Our target was a DUF5655 domain-containing protein, or possibly one domain of it. The site lay along a charged helix and the loops and strands beside it, and the binder was an antibody Fv with a heavy chain (HC) and a light chain (LC).

Target sequence: MSEELSDFFALPPFKADEALVKLRRDLRELKPLAEKGTGELVRFEWKGLPVIELSLQAGDKPALAVSLAKKPSQRPDWLKQTLSSSADVRKWLDELKRSLKRWDDED

Starting antibody: VH: QVQLVESGGGSVQPGRSLRLSCEASGFTFSTAMMHWVRQPPGKGLEWVSSILSGGGLIAYADSVKGRFTISRDNARNSLYLQMNSLRLEDTAFYYCAKLGPYPPGSENYFDYWGQGTLVTVSS VL: QSVLTQPPSASGTPGQRVTISCSGSSSNFDFGGVYWYQQLPGTAPKLLIYRNNIRASGVPDRFSGSRSGTSASLAISGLRSEDEADYYCAAYDDDQLGVFVFGTGTKVTVL

Here is the predicted structure of the unmutated complex.
Amino acid sequence: MSEELSDFFALPPFKADEALVKLRRDLRELKPLAEKGTGELVRFEWKGLPVIELSLQAGDKPALAVSLAKKPSQRPDWLKQTLSSSADVRKWLDELKRSLKRWDDED
Amino acid sequence: QVQLVESGGGSVQPGRSLRLSCEASGFTFSTAMMHWVRQPPGKGLEWVSSILSGGGLIAYADSVKGRFTISRDNARNSLYLQMNSLRLEDTAFYYCAKLGPYPPGSENYFDYWGQGTLVTVSS
Amino acid sequence: QSVLTQPPSASGTPGQRVTISCSGSSSNFDFGGVYWYQQLPGTAPKLLIYRNNIRASGVPDRFSGSRSGTSASLAISGLRSEDEADYYCAAYDDDQLGVFVFGTGTKVTVL
């Protein structure tokens, strides 16, 4: 169902806290990702290099702010997105898994 | 305005049960992580339990695990705490709360607390 | 379950700076950082600081927080009589999702 139709059919609001917890669990299962916290963001590293940053966007519309490295490096170029639905999260996870395979193939 | 109103407190003997309720209004309850926090009279704060907005993660303090059950009904804007096998050390004011943001949280955050309901466990 | 340790009391005269320490562990402070709560006598607690040093909405800038490693601090500059209260640090447990912990509490007295 499209994002526009969710308002028309009174779909429940996106539960960003639930999505963050589930995403954290899912990412902890994806080798060789390792979670590193700083208090500002949820971060994951790939073989010691920063590749994922997650945070909750506050305010009236709960959402996830996510960043995915284009390529692992000490200071990567980030692909930044705002995820506002379960469909957005699934698409982002698919992109992450493709990136992990690509990085592993190129390693 | 925002209100969190607890109810269900009272005096009971050890081993008995009580069920606390919290009615929320003035904010979007269905997207908020919610908590129970207790405070024995004259003592410090002790976190008791938390539940995510959809119930996908529930956590308990070690002191209550196995005896207390948190739940929520988003359609009724209600939070609950079922307290079984009550002990003397469970005597406290019990607060329903929306604490600081689940990390990492956003800026311009407000916490919300109820007034507390007293649970007294005595023989 | 982890413990956050605070001194039981602190005091100062009006206008002074008072600091309150909070000792924890990396499993408490790495995920969400440190929260600070104020509890005025006879009232429910109120959030002052989250993520180590971010003031909650409406909190005056004379309240500030900091963290170094497994130690955190709340500072109250320009101490006022209305700051007499109990202060609690708090944190989520990084290893046990959803678990939250309050510190042992510090009573601040304004002399």
């Amino acid at each position: 169902m499209s994002e526009e139709l969710s308002d028309f059919f009174a779909l429940p609001p996106f539960k960003a806290d639930e999505a963050l917890v589930k995403l954290r669990r899912d990412l902890r299962e994806l080798k060789p990702l390792a979670e590193k916290g700083t208090g500002e963001l949820v971060r994951f590293e790939w073989k010691g290099l920063p590749v994922i940053e997650l945070s909750l966007q506050a305010g009236d519309k709960p959402a996830l702010a996510v960043s995915l490295a284009k390529k692992p490096s000490q200071r990567p170029d980030w692909l930044k997105q705002t995820l506002s639905s379960s469909a957005d999260v699934r698409k982002w996870l698919d992109e992450l898994k493709r990136s992990l395979k690509r990085w592993d193939d190129e390693d | 305005q925002v209100q969190l109103v607890e109810s269900g407190g009272g005096s009971v003997q050890p081993g008995r049960s009580l069920r606390l309720s919290c009615e929320a209004s003035g904010f979007t309850f269905s997207t908020a992580m919610m908590h129970w926090v207790r405070q024995p009279p004259g003592k410090g704060l002790e976190w008791v339990s938390s539940i995510l907005s959809g119930g996908g993660l529930i956590a308990y303090a070690d002191s209550v695990k196995g005896r207390f059950t948190i739940s929520r009904d988003n359609a009724r804007n209600s939070l609950y705490l079922q307290m079984n096998s009550l002990r003397l050390e469970d005597t406290a004011f019990y607060y329903c709360a929306k604490l600081g943001p689940y990390p990492p949280g956003s800026e311009n955050y407000f916490d919300y607390w109820g007034q507390g309901t007293l649970v007294t466990v005595s023989s | 379950q982890s413990v956050l340790t605070q001194p039981p009391s602190a005091s100062g005269t009006p206008g002074q700076r008072v600091t309150i320490s909070c000792s924890g562990s990396s499993s408490n402070f790495d995920f969400g950082g440190v929260y600070w709560y104020q509890q005025l006598p006879g009232t429910a607690p109120k959030l002052l600081i989250y993520r180590n040093n971010i003031r909650a909405s409406g909190v005056p800038d004379r309240f500030s927080g900091s963290r170094s490693g497994t130690s955190a601090s709340l500072a109250i500059s320009g101490l006022r009589s209305e700051d007499e209260a109990d202060y609690y640090c708090a944190a989520y447990d990084d290893d046990q999702l959803g678990v939250f912990v309050f510190g042992t509490g510090t009573k601040v007295t304004v002399l």

Numbering runs sequentially along each chain, without an antibody scheme, and residues not marked HC or LC are the target's. All structures and effects here were predicted by a model, and real binding may differ.

At the outset, CDR-H2 faced D17, E18 and V21 on the helix, CDR-H3 reached toward V42 and L56, and the LC lay near R24, R28 and G39. Each mutant was built from, and compared with, the best design so far, which we'll call the reference.

## Mutant 1

We began with HC T31H and HC L52S. The threonine, in CDR-H1, rested against P62, and the leucine, in CDR-H2, covered D17, E18 and V21. The pair was predicted to impair binding severely, and the model could not place the antibody reliably. Serine may have left V21 exposed, though the histidine could also have been responsible.

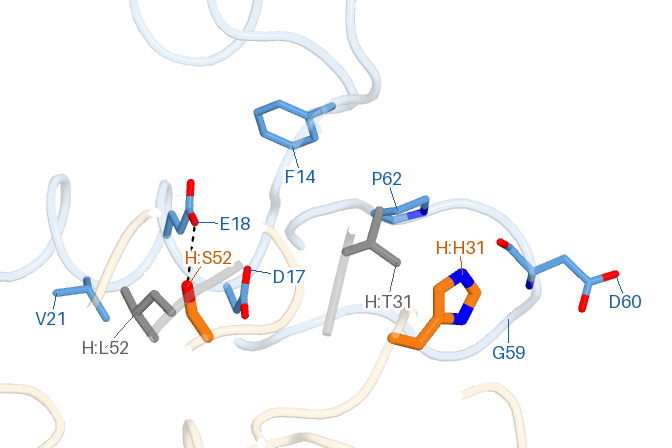
HC L52S and HC T31H near target D17, E18, V21 and P62, with old side chains gray, new ones orange and the target blue. Dashes in these pictures mark polar contacts in a single prediction; a bond that most other predictions lack is treated as absent in the text.

## Mutant 2

HC T31I again changed the neighbor of P62, while LC D94S replaced a CDR-L3 aspartate that formed a salt bridge with R24, hydrogen-bonded to R28 through its backbone and sat near the like-charged E35. By the model, this mutant was far less likely to bind. No dependable complex emerged, perhaps partly because serine offered the arginines no opposite charge.

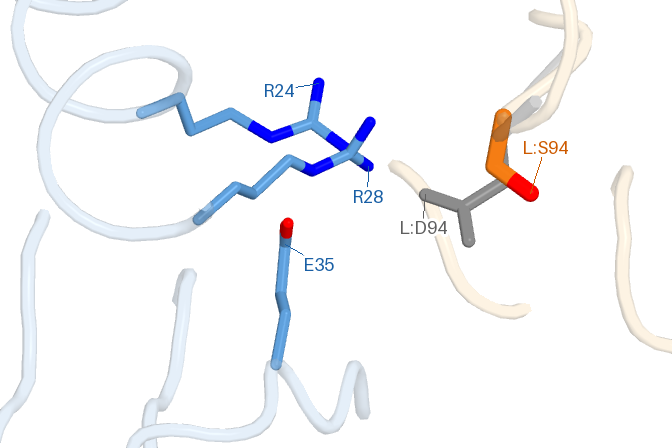
LC D94S overlaid on the reference pose, beside target R24, R28 and E35.

## Mutant 3

Next came HC L52V and HC G54M, in CDR-H2. The leucine lay over V21, and the glycine's backbone hydrogen-bonded to E18. Predicted binding fell sharply, leaving the pose uncertain. Valine has a shorter reach, and methionine may not suit a turn shaped around glycine.

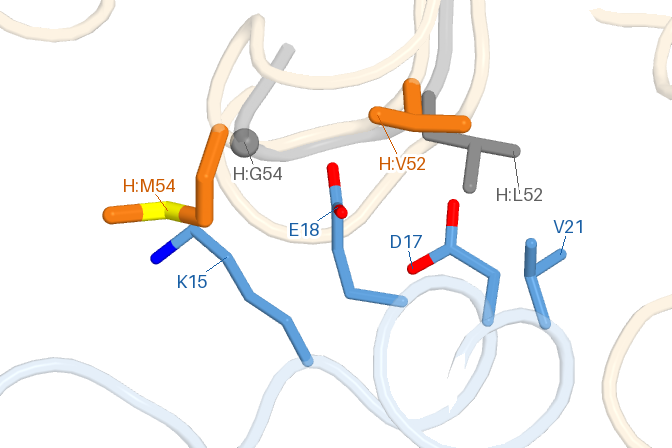
HC L52V and HC G54M overlaid on the reference pose, near target D17, E18 and V21.

## Mutant 4

Here HC Y102L, at a CDR-H3 contact with V21, joined LC D94S, at the R24 salt bridge, and LC L97P, where leucine grazed R24, R25 and R28. This mutant was less likely to bind, by the model, and had no trustworthy pose. The contacts did not explain why the setback was milder than in mutant 2, which shared LC D94S.

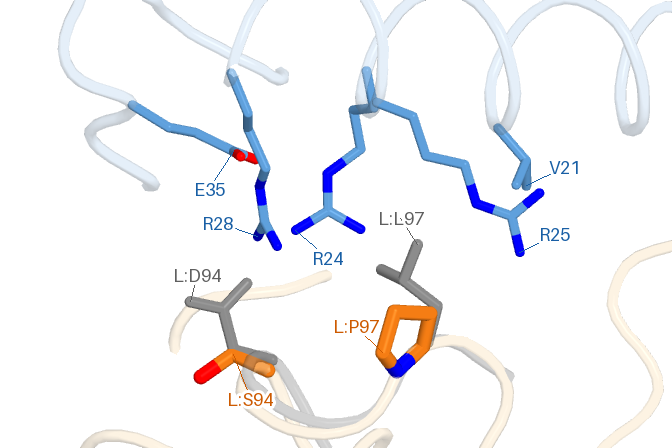
LC D94S and LC L97P overlaid on the reference pose, facing target R24, R25 and R28.

## Mutant 5

Three glycines gained side chains in HC G55Y, LC G32Y and LC G33T. The first hydrogen-bonded to E18 through its backbone, and the other two, in CDR-L1, brushed G39. The model predicted greatly impaired binding and found no convincing placement. The added bulk may have crowded the interface or reshaped the loops.

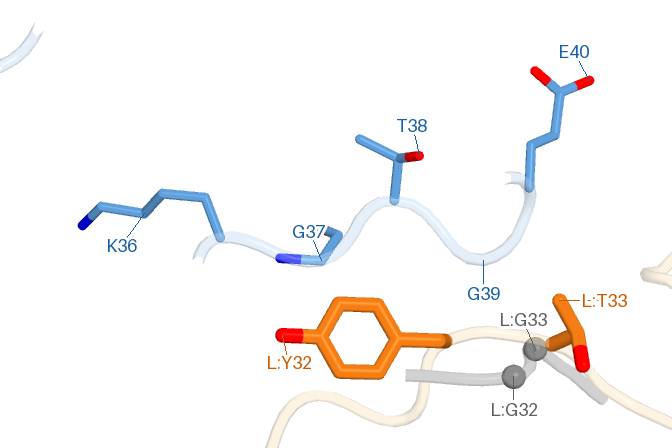
LC G32Y and LC G33T overlaid on the reference pose, by target G37, T38 and G39.

## Mutant 6

We then had HC G55K, HC G105F and LC F31L. The old residues respectively hydrogen-bonded to E18, skimmed L56 and leaned on R24. Binding became much less likely in the model, and the pose was unresolved. A lysine near acidic E18 sounds attractive, but any benefit may have been outweighed by losing the glycines or the aromatic ring.

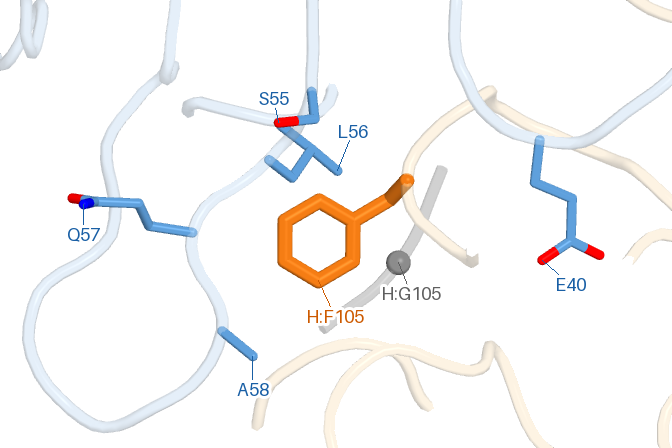
HC G105F near target S55, L56, Q57 and A58.

## Mutant 7

HC L52I and HC Y102F altered two contacts with V21, and HC S53N replaced a serine that touched K15 and held D17 through backbone and side-chain hydrogen bonds. Together they were predicted to impair binding badly, with no reliable complex. These swaps were chemically modest, so exact shape or hydroxyl placement may have mattered.

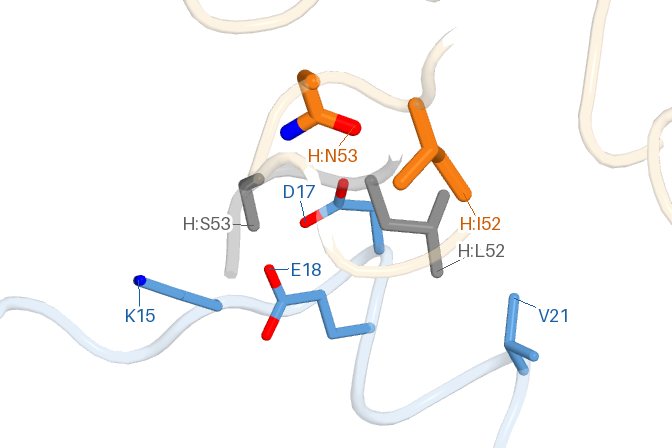
HC L52I and HC S53N beside target K15, D17, E18 and V21.

## Mutant 8

HC L52I returned over V21, now with HC G54S at an E18 hydrogen bond and LC G33Y at the edge of G39. The mutant was far less likely to bind, by the model, and its position remained unclear. Serine, isoleucine and valine had now all fared poorly in place of HC L52, suggesting a preference for leucine, although none was tried alone.

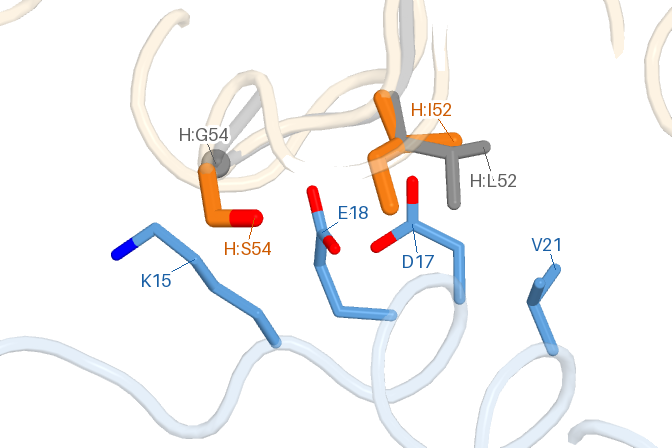
HC L52I and HC G54S overlaid on the reference pose, near target D17, E18 and V21.

## Mutant 9

HC S53Y and HC G54E enlarged the neighbors that hydrogen-bonded to D17 and E18. The prediction was a steep loss of binding, without a credible pose. Glutamate might have been repelled by those acids, but neutral replacements at HC G54 had also accompanied losses, so limited space or backbone strain seemed the broader explanation.

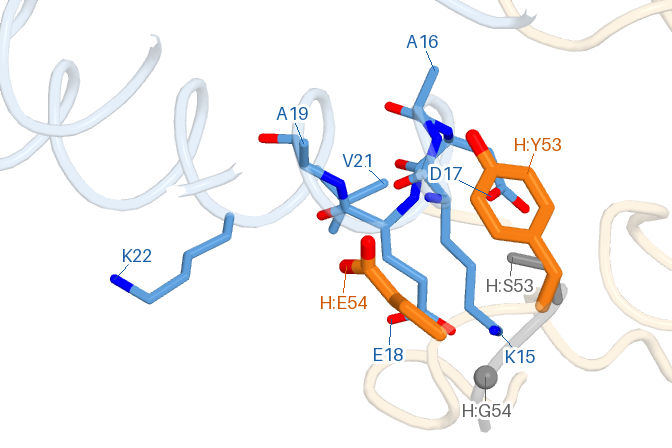
HC S53Y and HC G54E overlaid on the reference pose, near target K15, D17 and E18.

## Mutant 10

Now consider HC P104E, HC G105F and LC G32E. The proline nestled against E40, L41, V42 and S55 and made a backbone hydrogen bond with L56, while the glycines lightly met L56 and G39, respectively. This set was predicted to impair binding heavily, and the model settled on no pose. Removing the proline may have loosened CDR-H3, and the new acids risked repelling E40.

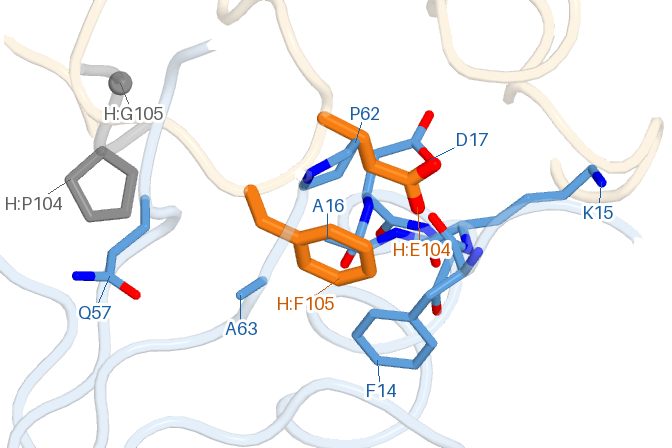
HC P104E and HC G105F overlaid on the reference pose, with target K15, D17, Q57 and P62.

## Mutant 11

LC F31I and LC L97P changed a ring lying against R24 and a leucine just reaching R24, R25 and R28. The model judged binding much less likely and gave no secure placement. Isoleucine lacks a flat face to lay against arginine, and proline could have bent CDR-L3.

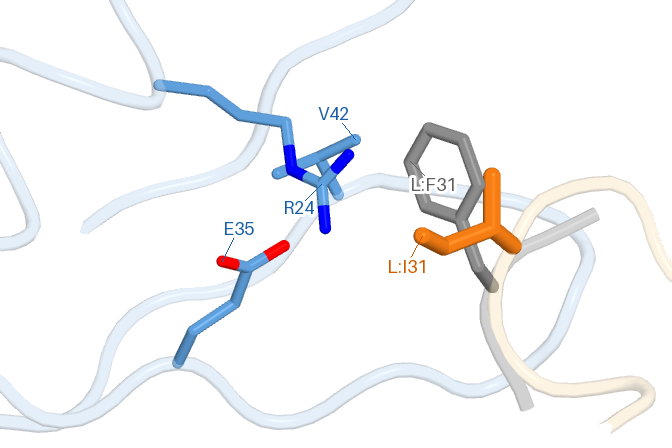
LC F31I overlaid on the reference pose, near target R24, E35 and V42.

## Mutant 12

Back in CDR-H2 came HC G56D and HC L57F. The glycine's backbone hydrogen-bonded to E18, and the leucine touched V21. This pair was predicted to improve binding, and it became the reference.

The phenylalanine spread across E18, V21, K22 and R25, and the aspartate kept the backbone bond despite bringing a like charge near E18. Elsewhere, HC T28 gained a hydrogen bond to D60. Broader coverage of the helix was a plausible reason, though the two mutations were never separated.

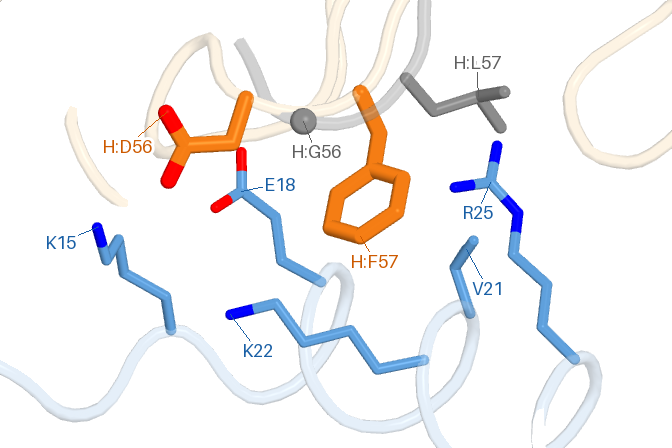
HC L57F and HC G56D beside target E18, V21, K22 and R25.

## Mutant 13

On that background came HC Y102E and HC S106P, in CDR-H3. The tyrosine now only skimmed D17, L20, V21 and L56, and the serine brushed L56 and A58. The mutant was far less likely to bind, by the model. The antibody shifted, and neither new residue kept a lasting contact. Proline, which is rigid and lacks a backbone NH, may have disturbed the loop.

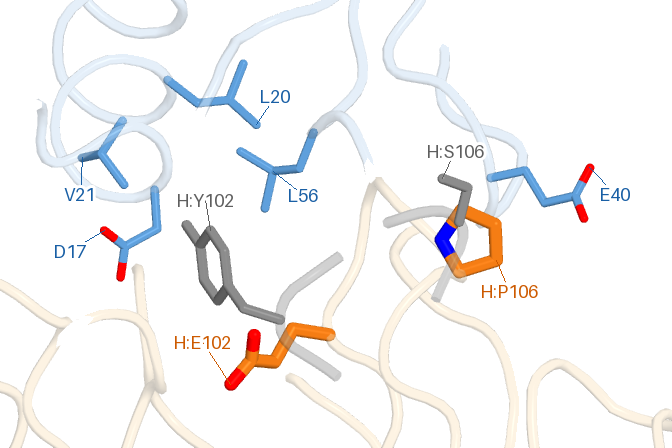
HC Y102E and HC S106P with target D17, L20, V21 and L56.

## Mutant 14

HC Y102E appeared again, with HC G100L and HC P103F. The tyrosine's contacts were slight, the glycine had no consistent partner, and the proline grazed L20 and L56. The combination was predicted to improve binding greatly, and all three mutations entered the reference.

HC E102 formed a salt bridge with R24, and HC F103 settled against R24, E40, L41 and V42, while HC L100 stayed clear of the target. HC S106 gained hydrogen bonds to the backbones of L56 and A58. HC F57 gained a backbone bond to E18 but lost its packing with E18 and K22, and the HC T28 bond to D60 disappeared.

Remember that the same glutamate found no partner in mutant 13. Its salt bridge probably depended on the surrounding loop, so no single mutation can take the credit.

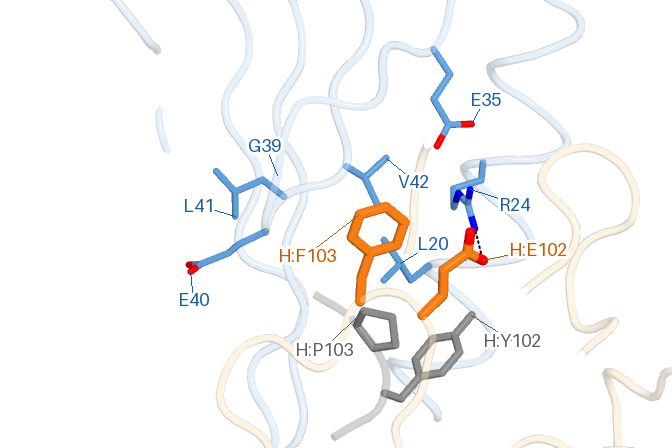
HC P103F and HC Y102E near target R24, E40, L41 and V42.

## Mutant 15

We turned to LC F31I, LC Y92F and LC L97P. By now the phenylalanine lay along E35, K36 and G37, the tyrosine had no regular contact, and the leucine pressed against V21, R24, R25 and R28. Predicted binding was strongly impaired, with no believable pose. As in mutant 11, losing the ring or adding proline may have undone the LC's fit.

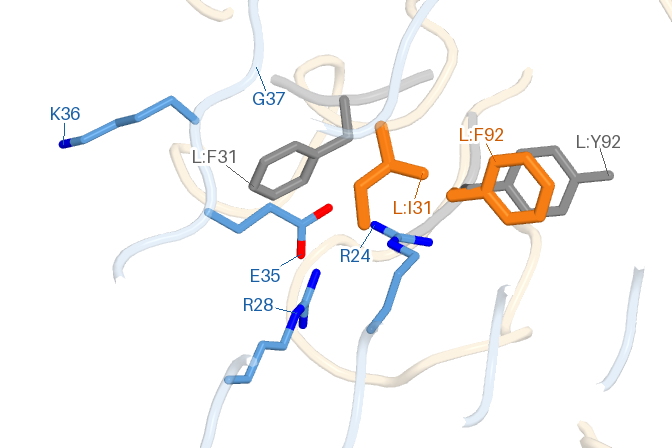
LC F31I and LC Y92F overlaid on the reference pose, near target R24, E35, K36 and G37.

## Mutant 16

HC G105S, HC S106N and LC L97F replaced the glycine skimming L56, the serine bonded to L56 and A58, and the leucine spanning V21 and the arginines. By the model, binding was much less likely.

HC S105 contacted L56, and HC N106 met Q57 and kept the A58 bond but not the L56 one. LC F97 reached only V21. HC F103 traded E40 and L41 for L20, and HC F57 swapped its E18 bond for packing, while HC T31 regained P62. The new contacts apparently did not make up for the lost ones.

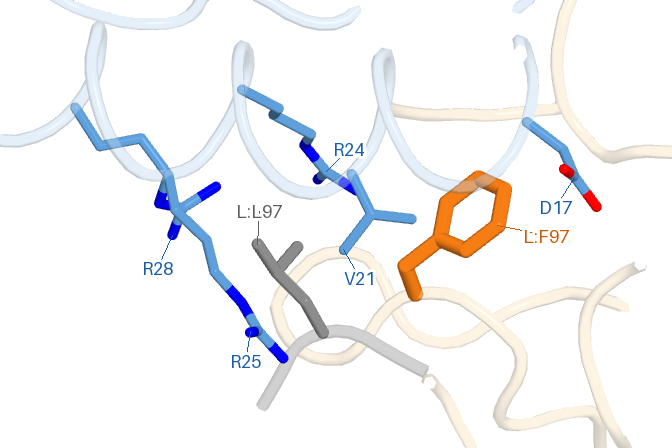
LC L97F beside target V21, R24, R25 and R28.

## What the target favors

The best design was mutant 14, carrying HC G56D, L57F, G100L, Y102E and P103F with an unchanged LC. The model placed it confidently and found it far more likely to bind than the starting antibody.

Final antibody: VH: QVQLVESGGGSVQPGRSLRLSCEASGFTFSTAMMHWVRQPPGKGLEWVSSILSGGDFIAYADSVKGRFTISRDNARNSLYLQMNSLRLEDTAFYYCAKLLPEFPGSENYFDYWGQGTLVTVSS VL: QSVLTQPPSASGTPGQRVTISCSGSSSNFDFGGVYWYQQLPGTAPKLLIYRNNIRASGVPDRFSGSRSGTSASLAISGLRSEDEADYYCAAYDDDQLGVFVFGTGTKVTVL

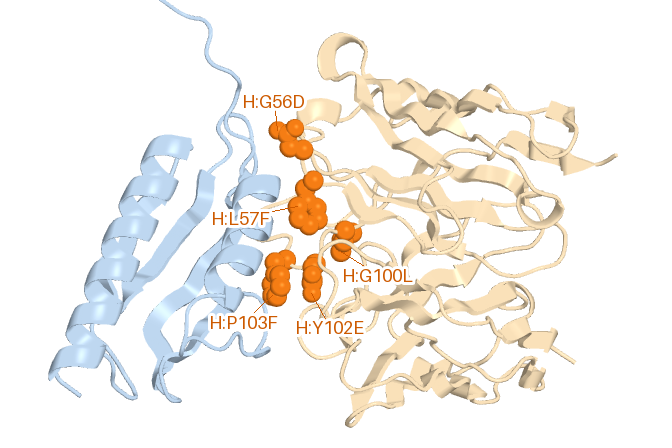
The final complex, with the target pale blue, the antibody pale orange and side chains that differ from the start as orange spheres.

So what did the predictions favor? At D17 and E18, they favored a compact hydrogen-bonding turn of HC S53, G54 and G55, with aspartate tolerated at HC 56. Over V21, they favored hydrophobic cover from HC L52, HC F57 and LC L97, the last also spanning the helix's arginines. Around R24, they favored an acid at HC 102 together with an aromatic at HC 103 reaching L41 and V42. HC S106 secured the backbone at L56 and A58, LC F31 and R51 lined the loop from E35 to E40, and LC D94 bonded to R28.

The predictions argued against enlarging HC 53 to 55 or HC G105, replacing HC L52 or LC F31, removing the acid at LC 94, and putting proline at HC 106 or LC 97. Every mutation came with others, so take these as warnings about combinations, with no single substitution proven at fault.